Mutation trials on a minibinder against Sjogrens syndrome scleroderma autoantigen 1

The target was Sjogrens syndrome scleroderma autoantigen 1 from Candidatus Verstraetearchaeota archaeon.

Target sequence: MINERRNELKYMADLLRAGATMLTQICPHCKVPLFKLKSGEIICPSCGKKVLFIKKGDLRRKSSILTLTSELEEVLNMKLSEITNEIARSNDLEKTLKLLEAAKIIVDVIIRIRKLREE

Starting binder sequence: NNYEEGPFSSNQIELLREIIKSTIRFLEIQLKIVQIAIDDLKKEIAEKGDDASEEDYEELKELERMKKTLKKDLREYKKQLN

Predicted complex (target, then binder):
């Protein structure tokens, strides 16, 4: 188990050295980071499957990023509250799981926004 | 404004904590991957000695930047647990 994970980590390090981009998304089955190859293909390094997901639109950078991140965090906090209310009202496990996935993305973005403000 | 955010249920709070914990574990995996790449490249540079290229050192700088970013993200997520 530990040796097999070290071999997987070594393979992923080799992908990184070969110019692949380590993504922030995980393979939901293998629980390892996805890699975008120079070809543009996104793969799971553990199971080798090609992952096709549409990256949410490219956010254009602006010189006033601090103003935009403050507004964005406020909206995300509102969305997180809405998701929480929906989870509290839901008796449907499938709906609850989808809401949990959305909440994870929102928390991830909020933390990244807070990181930018520490500068 | 964030008034609707205030009344988080106990279930919502526990859920947020579990998401943050899972994200921390994932960041730790990413950090290990980058560290292995750094260690391998440093070994290659040491083996080359004076023959090491400027491209080797530029790659090392980029990997070290990735490591610093991951460490900063990890500290930020750990703060959210407190």
């Amino acid at each position: 188990m530990i040796n097999e994970r070290r071999n997987e980590l070594k393979y992923m390090a080799d992908l990184l050295r070969a110019g692949a981009t380590m993504l922030t998304q995980i393979c939901p089955h293998c629980k390892v980071p996805l890699f975008k190859l120079k070809s543009g293909e996104i793969i799971c390094p553990s199971c080798g499957k090609k992952v096709l997901f549409i990256k949410k639109g490219d956010l254009r950078r602006k010189s006033s990023i601090l103003t935009l991140t403050s507004e964005l965090e406020e909206v995300l906090n509102m969305k997180l509250s809405e998701i929480t209310n929906e989870i509290a009202r839901s008796n449907d496990l499938e709906k609850t799981l989808k809401l949990l996935e959305a909440a994870k993305i929102i928390v991830d973005v909020i933390i990244r926004i807070r990181k930018l403000r520490e500068e | 404004n964030n008034y609707e955010e205030g009344p988080f249920s106990s279930n919502q709070i526990e859920l947020l904590r579990e998401i943050i914990k899972s994200t921390i574990r994932f960041l730790e995996i990413q950090l290990k991957i980058v560290q292995i790449a750094i260690d391998d490249l440093k070994k290659e540079i040491a083996e080359k000695g004076d023959d090491a290229s400027e491209e080797d050192y530029e790659e090392l700088k980029e990997l070290e930047r990735m490591k610093k970013t991951l460490k900063k993200d990890l500290r930020e997520y750990k703060k959210q647990l407190n």

All structures and outcomes here reflect a model's prediction of the interface, and none was measured in an experiment.

Trial 1 introduced K32Q+A37Y into the binder's first helix, and predicted binding was reduced. In the starting design, the initial baseline, K32 lay against target L9 and A37 against target A13 and R17. The variant could not be placed reliably. Tyrosine may have been too bulky for the alanine's space, but the two mutations were not separated. Neither was kept.

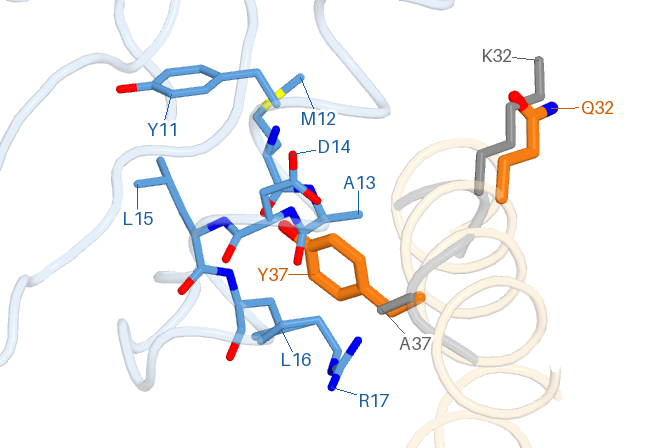
K32Q+A37Y on the baseline pose near target A13, L16 and R17, with old side chains gray, new ones orange and target residues blue. These views use one predicted model apiece and draw its polar contacts as dashes; a bond that most other predictions lack is treated as absent in the text.

Trial 2 made A37E alone, which also reduced predicted binding and was dropped. No dependable binding arrangement emerged. Although glutamate could in principle pair with target R17, the spot beside target A13 seemed to prefer a small, nonpolar side chain.

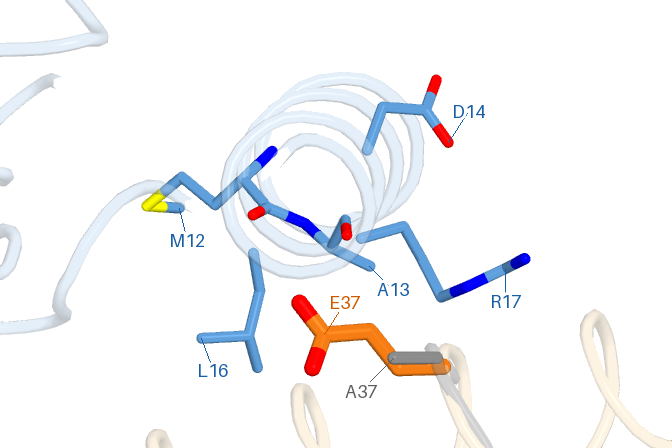
A37E on the baseline pose near target A13, D14 and R17.

Trial 3, N2Q+E44D, left predicted binding unchanged, so the baseline stayed. Binder loop position 2 had no lasting contact with either side chain. In the first helix, the shorter D44 retained the salt bridge to target R17, suggesting that charge mattered more than reach. The binder moved, and its Y77 stopped resting against target D108.

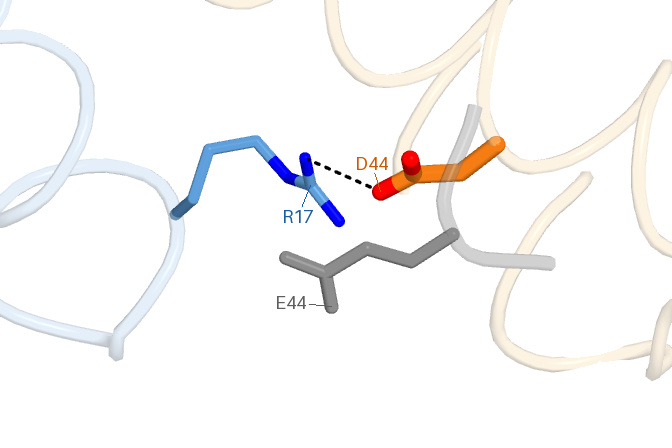
E44D beside target R17.

Trial 4 placed M66Q+L70I in the second helix. Predicted binding was reduced, and the pair was discarded. M66 had covered target L16, while L70 had no consistent partner. A polar glutamine might suit that leucine poorly, though the modelled complex was too uncertain to show this.

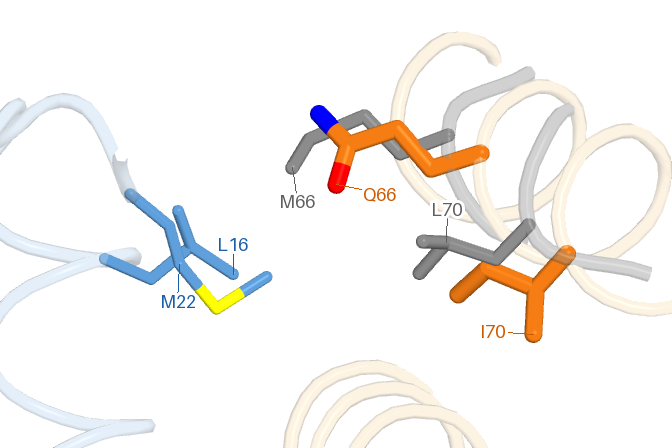
M66Q+L70I on the baseline pose near target L16 and M22.

With I36V in trial 5, predicted binding was unchanged. I36, in the first helix, had touched target L9, K10 and A13, and the smaller valine kept K10 and A13. As the binder resettled, its I33 also lost target L9 and its Y77 eased off target D108. These losses appeared tolerable, but the baseline retained isoleucine.

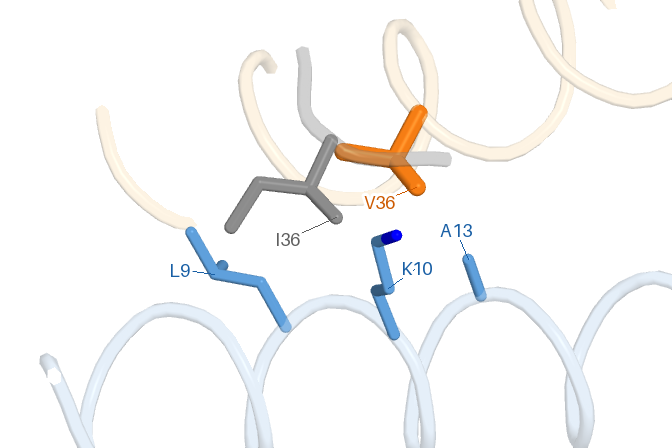
I36V with target L9, K10 and A13.

Trial 6 combined N1D+Y77F and reduced predicted binding. N1, in a loop, had no regular contact, whereas Y77 in the second helix leaned on target D108 and hydrogen-bonded to it. Phenylalanine lacks the hydroxyl for that bond, which may have mattered in this baseline. However, the variant had no trustworthy placement, and an effect of N1D could not be excluded. Both were dropped.

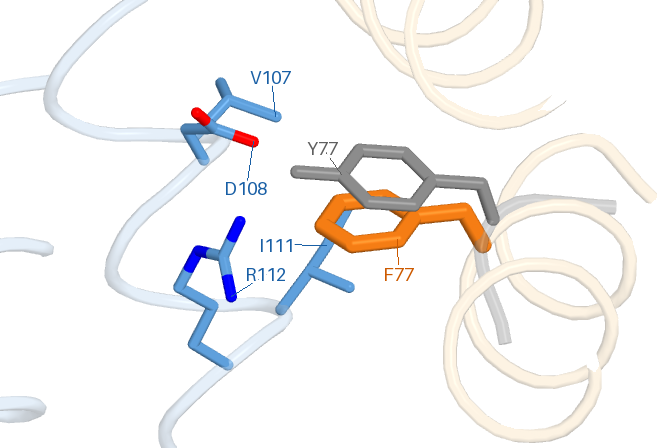
Y77F on the baseline pose near target D108, I111 and R112.

Trial 7 tested F8M+L70T, with no change in predicted binding. M8 reached from a binder loop to target K79, while position 70 still lacked a partner. Binder F26 traded target I26 for M22 and L23, and binder I33 traded target M22 and P33 for L16. The gains and losses may have offset each other, and the baseline stood.

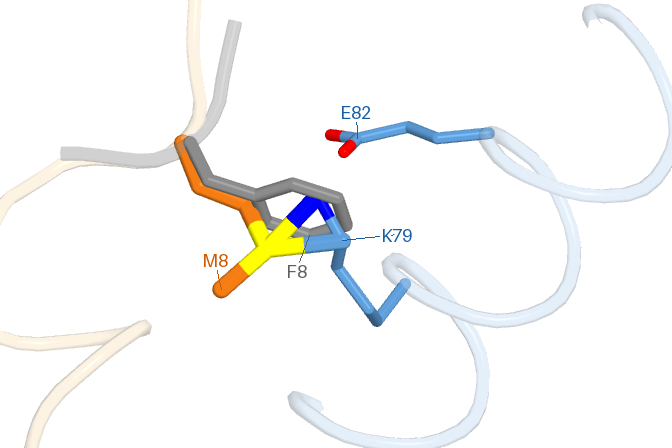
F8M near target K79 and E82, with the old binder overlaid on the new pose.

Trial 8 made I29M, and predicted binding improved. In the first helix, I29 had contacted target R5 and P33, whereas methionine met target V32 as the binder repositioned. Its flexible, unbranched chain may have fitted this hydrophobic part of the target loop better. The variant became the baseline.

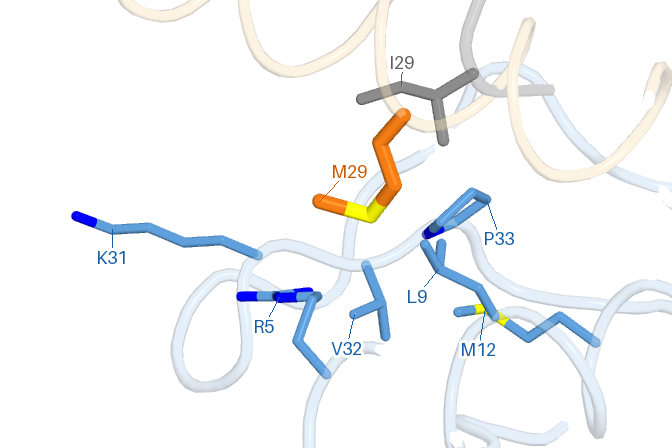
I29M with target R5, V32 and P33.

In trial 9, M29I+D40V greatly reduced predicted binding and was rejected. The model could not settle on a complex. M29 had touched target V32, and D40, further along the first helix, had formed a salt bridge with target K10 despite the nearby negative charge of target D14. Reversing trial 8 should only have surrendered that gain, so the larger drop suggested that the salt bridge mattered too.

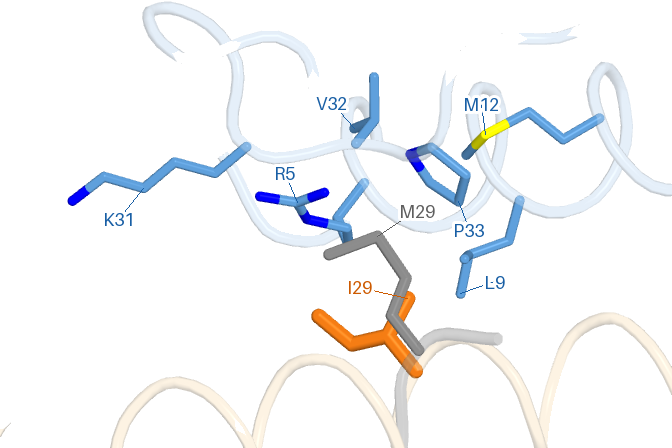
M29I on the baseline pose near target R5, V32 and P33.

Trial 10 introduced A37D+L41D, and predicted binding was sharply reduced. Both first-helix residues had rested against target R17, and the variant's position was unreliable. Arginine offers a hydrocarbon stem as well as a charged tip, so aspartates may have spoiled nonpolar contact while crowding negative charge around binder D40 and E44. The pair was not kept.

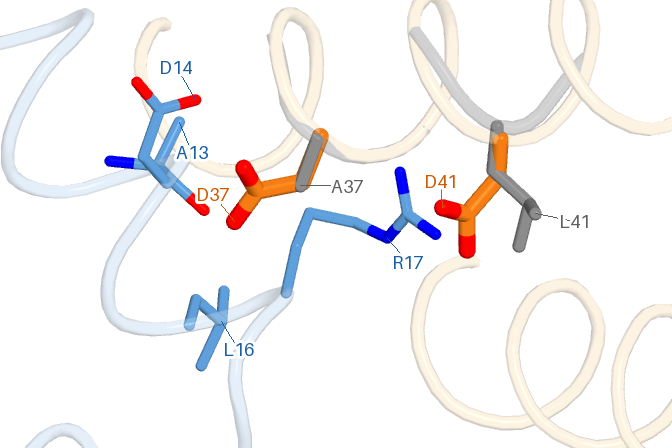
A37D+L41D on the baseline pose near target A13, D14 and R17.

Trial 11, I36V+A37S, strongly reduced predicted binding and was also discarded. I36 had lain across target L9, K10 and A13, with A37 against target R17, but the new contacts could not be read with confidence. The earlier tolerance of I36V cast suspicion on the polar serine, although the combination or the newer baseline could have been responsible.

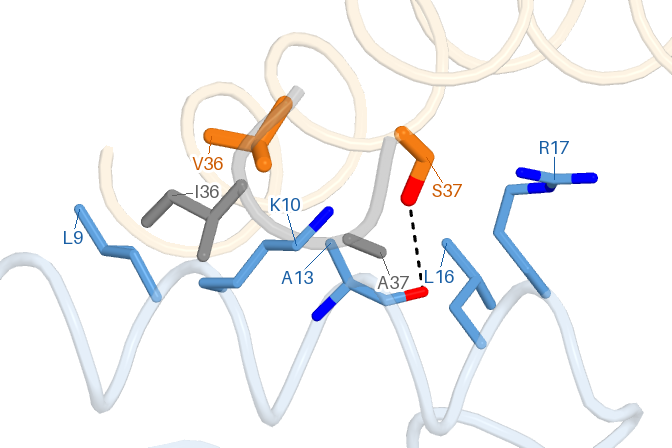
I36V+A37S with target L9, K10, A13 and R17.

Trial 12 put Q30R+K32E in the first helix and improved predicted binding. Q30 had touched only target M22. R30 kept that contact, extended to target T24 and P33, and hydrogen-bonded to the backbone of target L23 and T24. E32 stayed against target L9, while binder F26 lost target T24 as the complex adjusted. Arginine's long reach and hydrogen-bond donors plausibly suited the loop's backbone oxygens, though the charge reversal at 32 may also have helped. Both mutations entered the baseline.

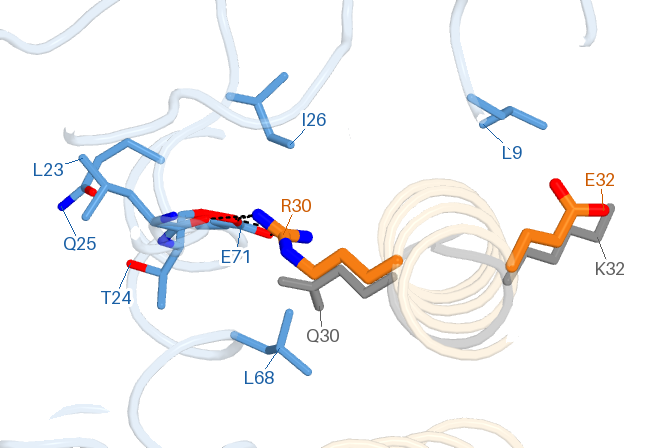
Q30R+K32E near target L9, L23 and T24, with the old binder overlaid on the new pose.

Trial 13 tested R30T, and predicted binding was greatly reduced. The model found no convincing placement. Short, branched threonine probably could not span the distance to the backbone of target L23 and T24. R30 was retained.

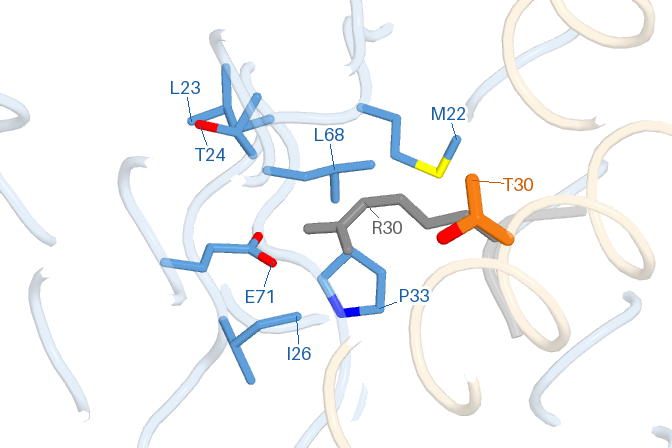
R30T on the baseline pose near target M22, L23, T24 and P33.

Trial 14, R30H, brought another large reduction in predicted binding. Histidine touched only target M22 and lost the backbone hydrogen bonds. Binder F26 slid from target I26 to M22, L23 and T24, binder M29 lost target V32, and binder I33 lost target P33. Arginine therefore seemed to hold its neighbours in register with the target loop, and it stayed.

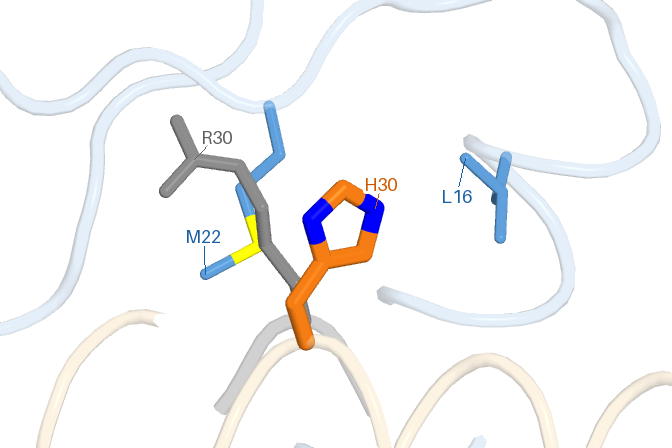
R30H near target L16 and M22, with the old binder overlaid on the new pose.

After L41A+E59Q in trial 15, predicted binding was unchanged. A41 only grazed target R17. In the second helix, Q59 stayed against that arginine and replaced the salt bridge with hydrogen bonds to its side chain and backbone. Binder A37 gained contact with target A13, and binder D40 with target R17. These additions may have compensated for the losses, but the pair was not adopted.

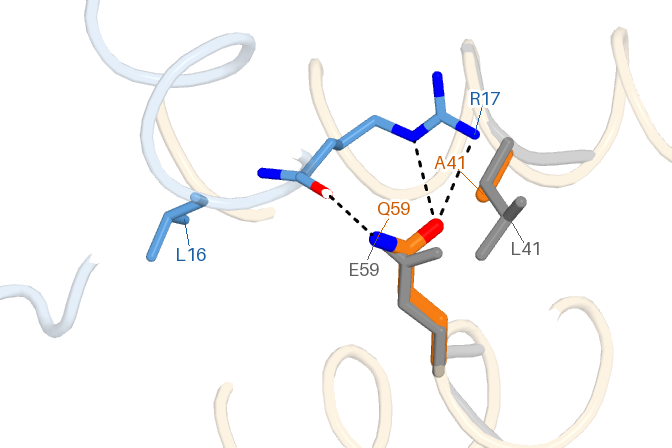
L41A+E59Q near target L16 and R17, with the old binder overlaid on the new pose.

Trial 16 made L70I alone, leaving predicted binding unchanged and the baseline in place. The binder moved, but neither side chain engaged the target consistently. This pointed to M66Q as the likelier cause of the reduction in trial 4, although the baselines differed.

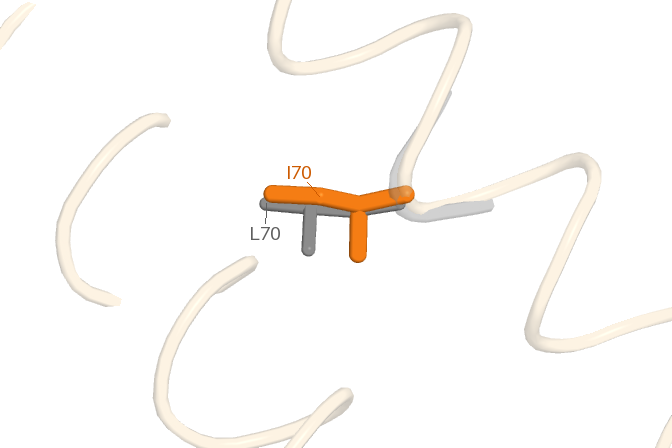
L70I with the old binder overlaid on the new pose and no target residue near enough to draw.

Trial 17 introduced I19Q+Y77S, and predicted binding improved. Neither position 19 in the first helix nor position 77 in the second had a persistent target contact before or after, since Y77 had already lost its hold on target D108. The binder's placement changed, but the contacts did not explain the gain. Both mutations were carried forward.

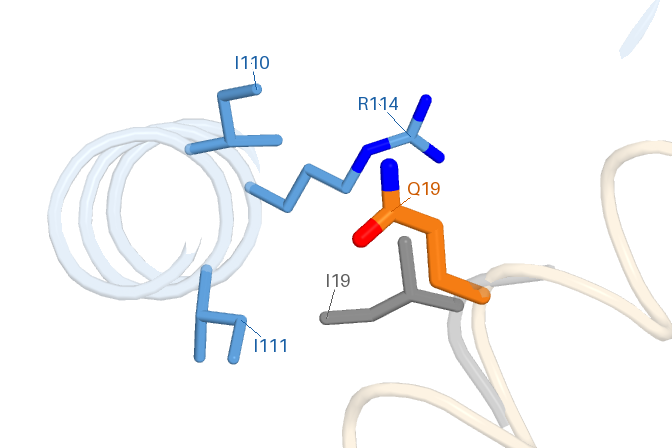
I19Q near target I110, I111 and R114, with the old binder overlaid on the new pose.

In trial 18, L15I left predicted binding unchanged and was not kept. L15, early in the first helix, had no stable partner, whereas isoleucine met target V107 and I111 in an altered pose. Reaching this separate hydrophobic patch apparently added little.

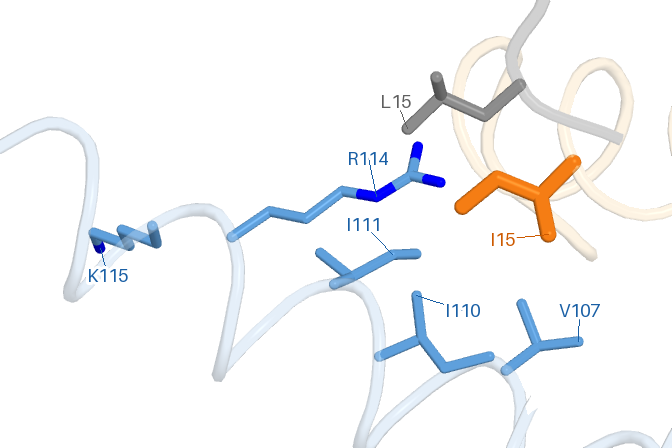
L15I with target V107, I110 and I111.

Trial 19 tested L63F, and predicted binding again held level. In the second helix, L63 had touched target L16, and the larger ring reached target R17 as well. Binder Q12, L15 and L16 came against target V107, but binder M66 lost target L16. The ring may simply have redistributed contact, and leucine was retained.

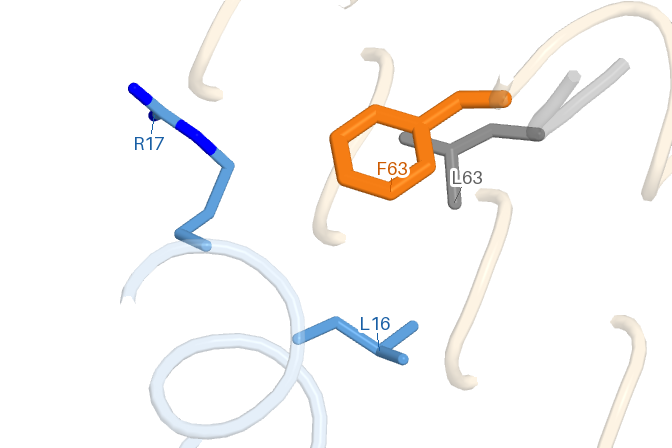
L63F with target L16 and R17.

The best design was the baseline from trial 17, carrying I19Q+I29M+Q30R+K32E+Y77S. Its predicted binding was greatly improved over the start, and its interface was modelled with confidence.

Final binder sequence: NNYEEGPFSSNQIELLREQIKSTIRFLEMRLEIVQIAIDDLKKEIAEKGDDASEEDYEELKELERMKKTLKKDLRESKKQLN

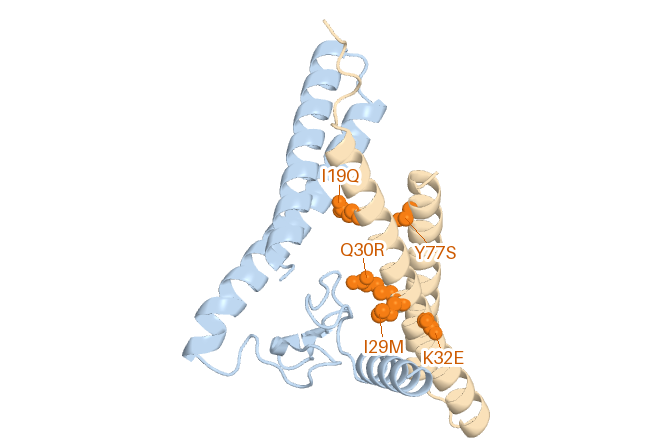
The whole final complex, with the target pale blue, the binder pale orange and side chains that differ from the start as orange spheres.

Overall, the predictions favored a binder whose first helix engaged both the target's loop residues from M22 to P33 and its helix from R5 to R17. On the loop side, they favored arginine at binder position 30 to bond with the backbone of target L23 and T24, and methionine at 29 against target V32. Binder F26, against target I26 and K31, and binder I33, bridging helix and loop, supplied hydrophobic contact but were never varied.

Along the target helix, the favored binder had an aliphatic residue at 36, alanine at 37, and hydrophobic residues at 63 and 66 over target L16. Acidic side chains bordered these, with binder E32, D40 and E44 pairing with target R5, K10 and R17 respectively in the final model. Binder L41 and E59 also met target R17 but tolerated joint replacement. The predictions argued against threonine or histidine at 30 and glutamate at 37. With less certainty, because the mutations came in pairs, they also argued against other bulky or polar residues at 37, a polar residue at 66, and removing the acid at 40.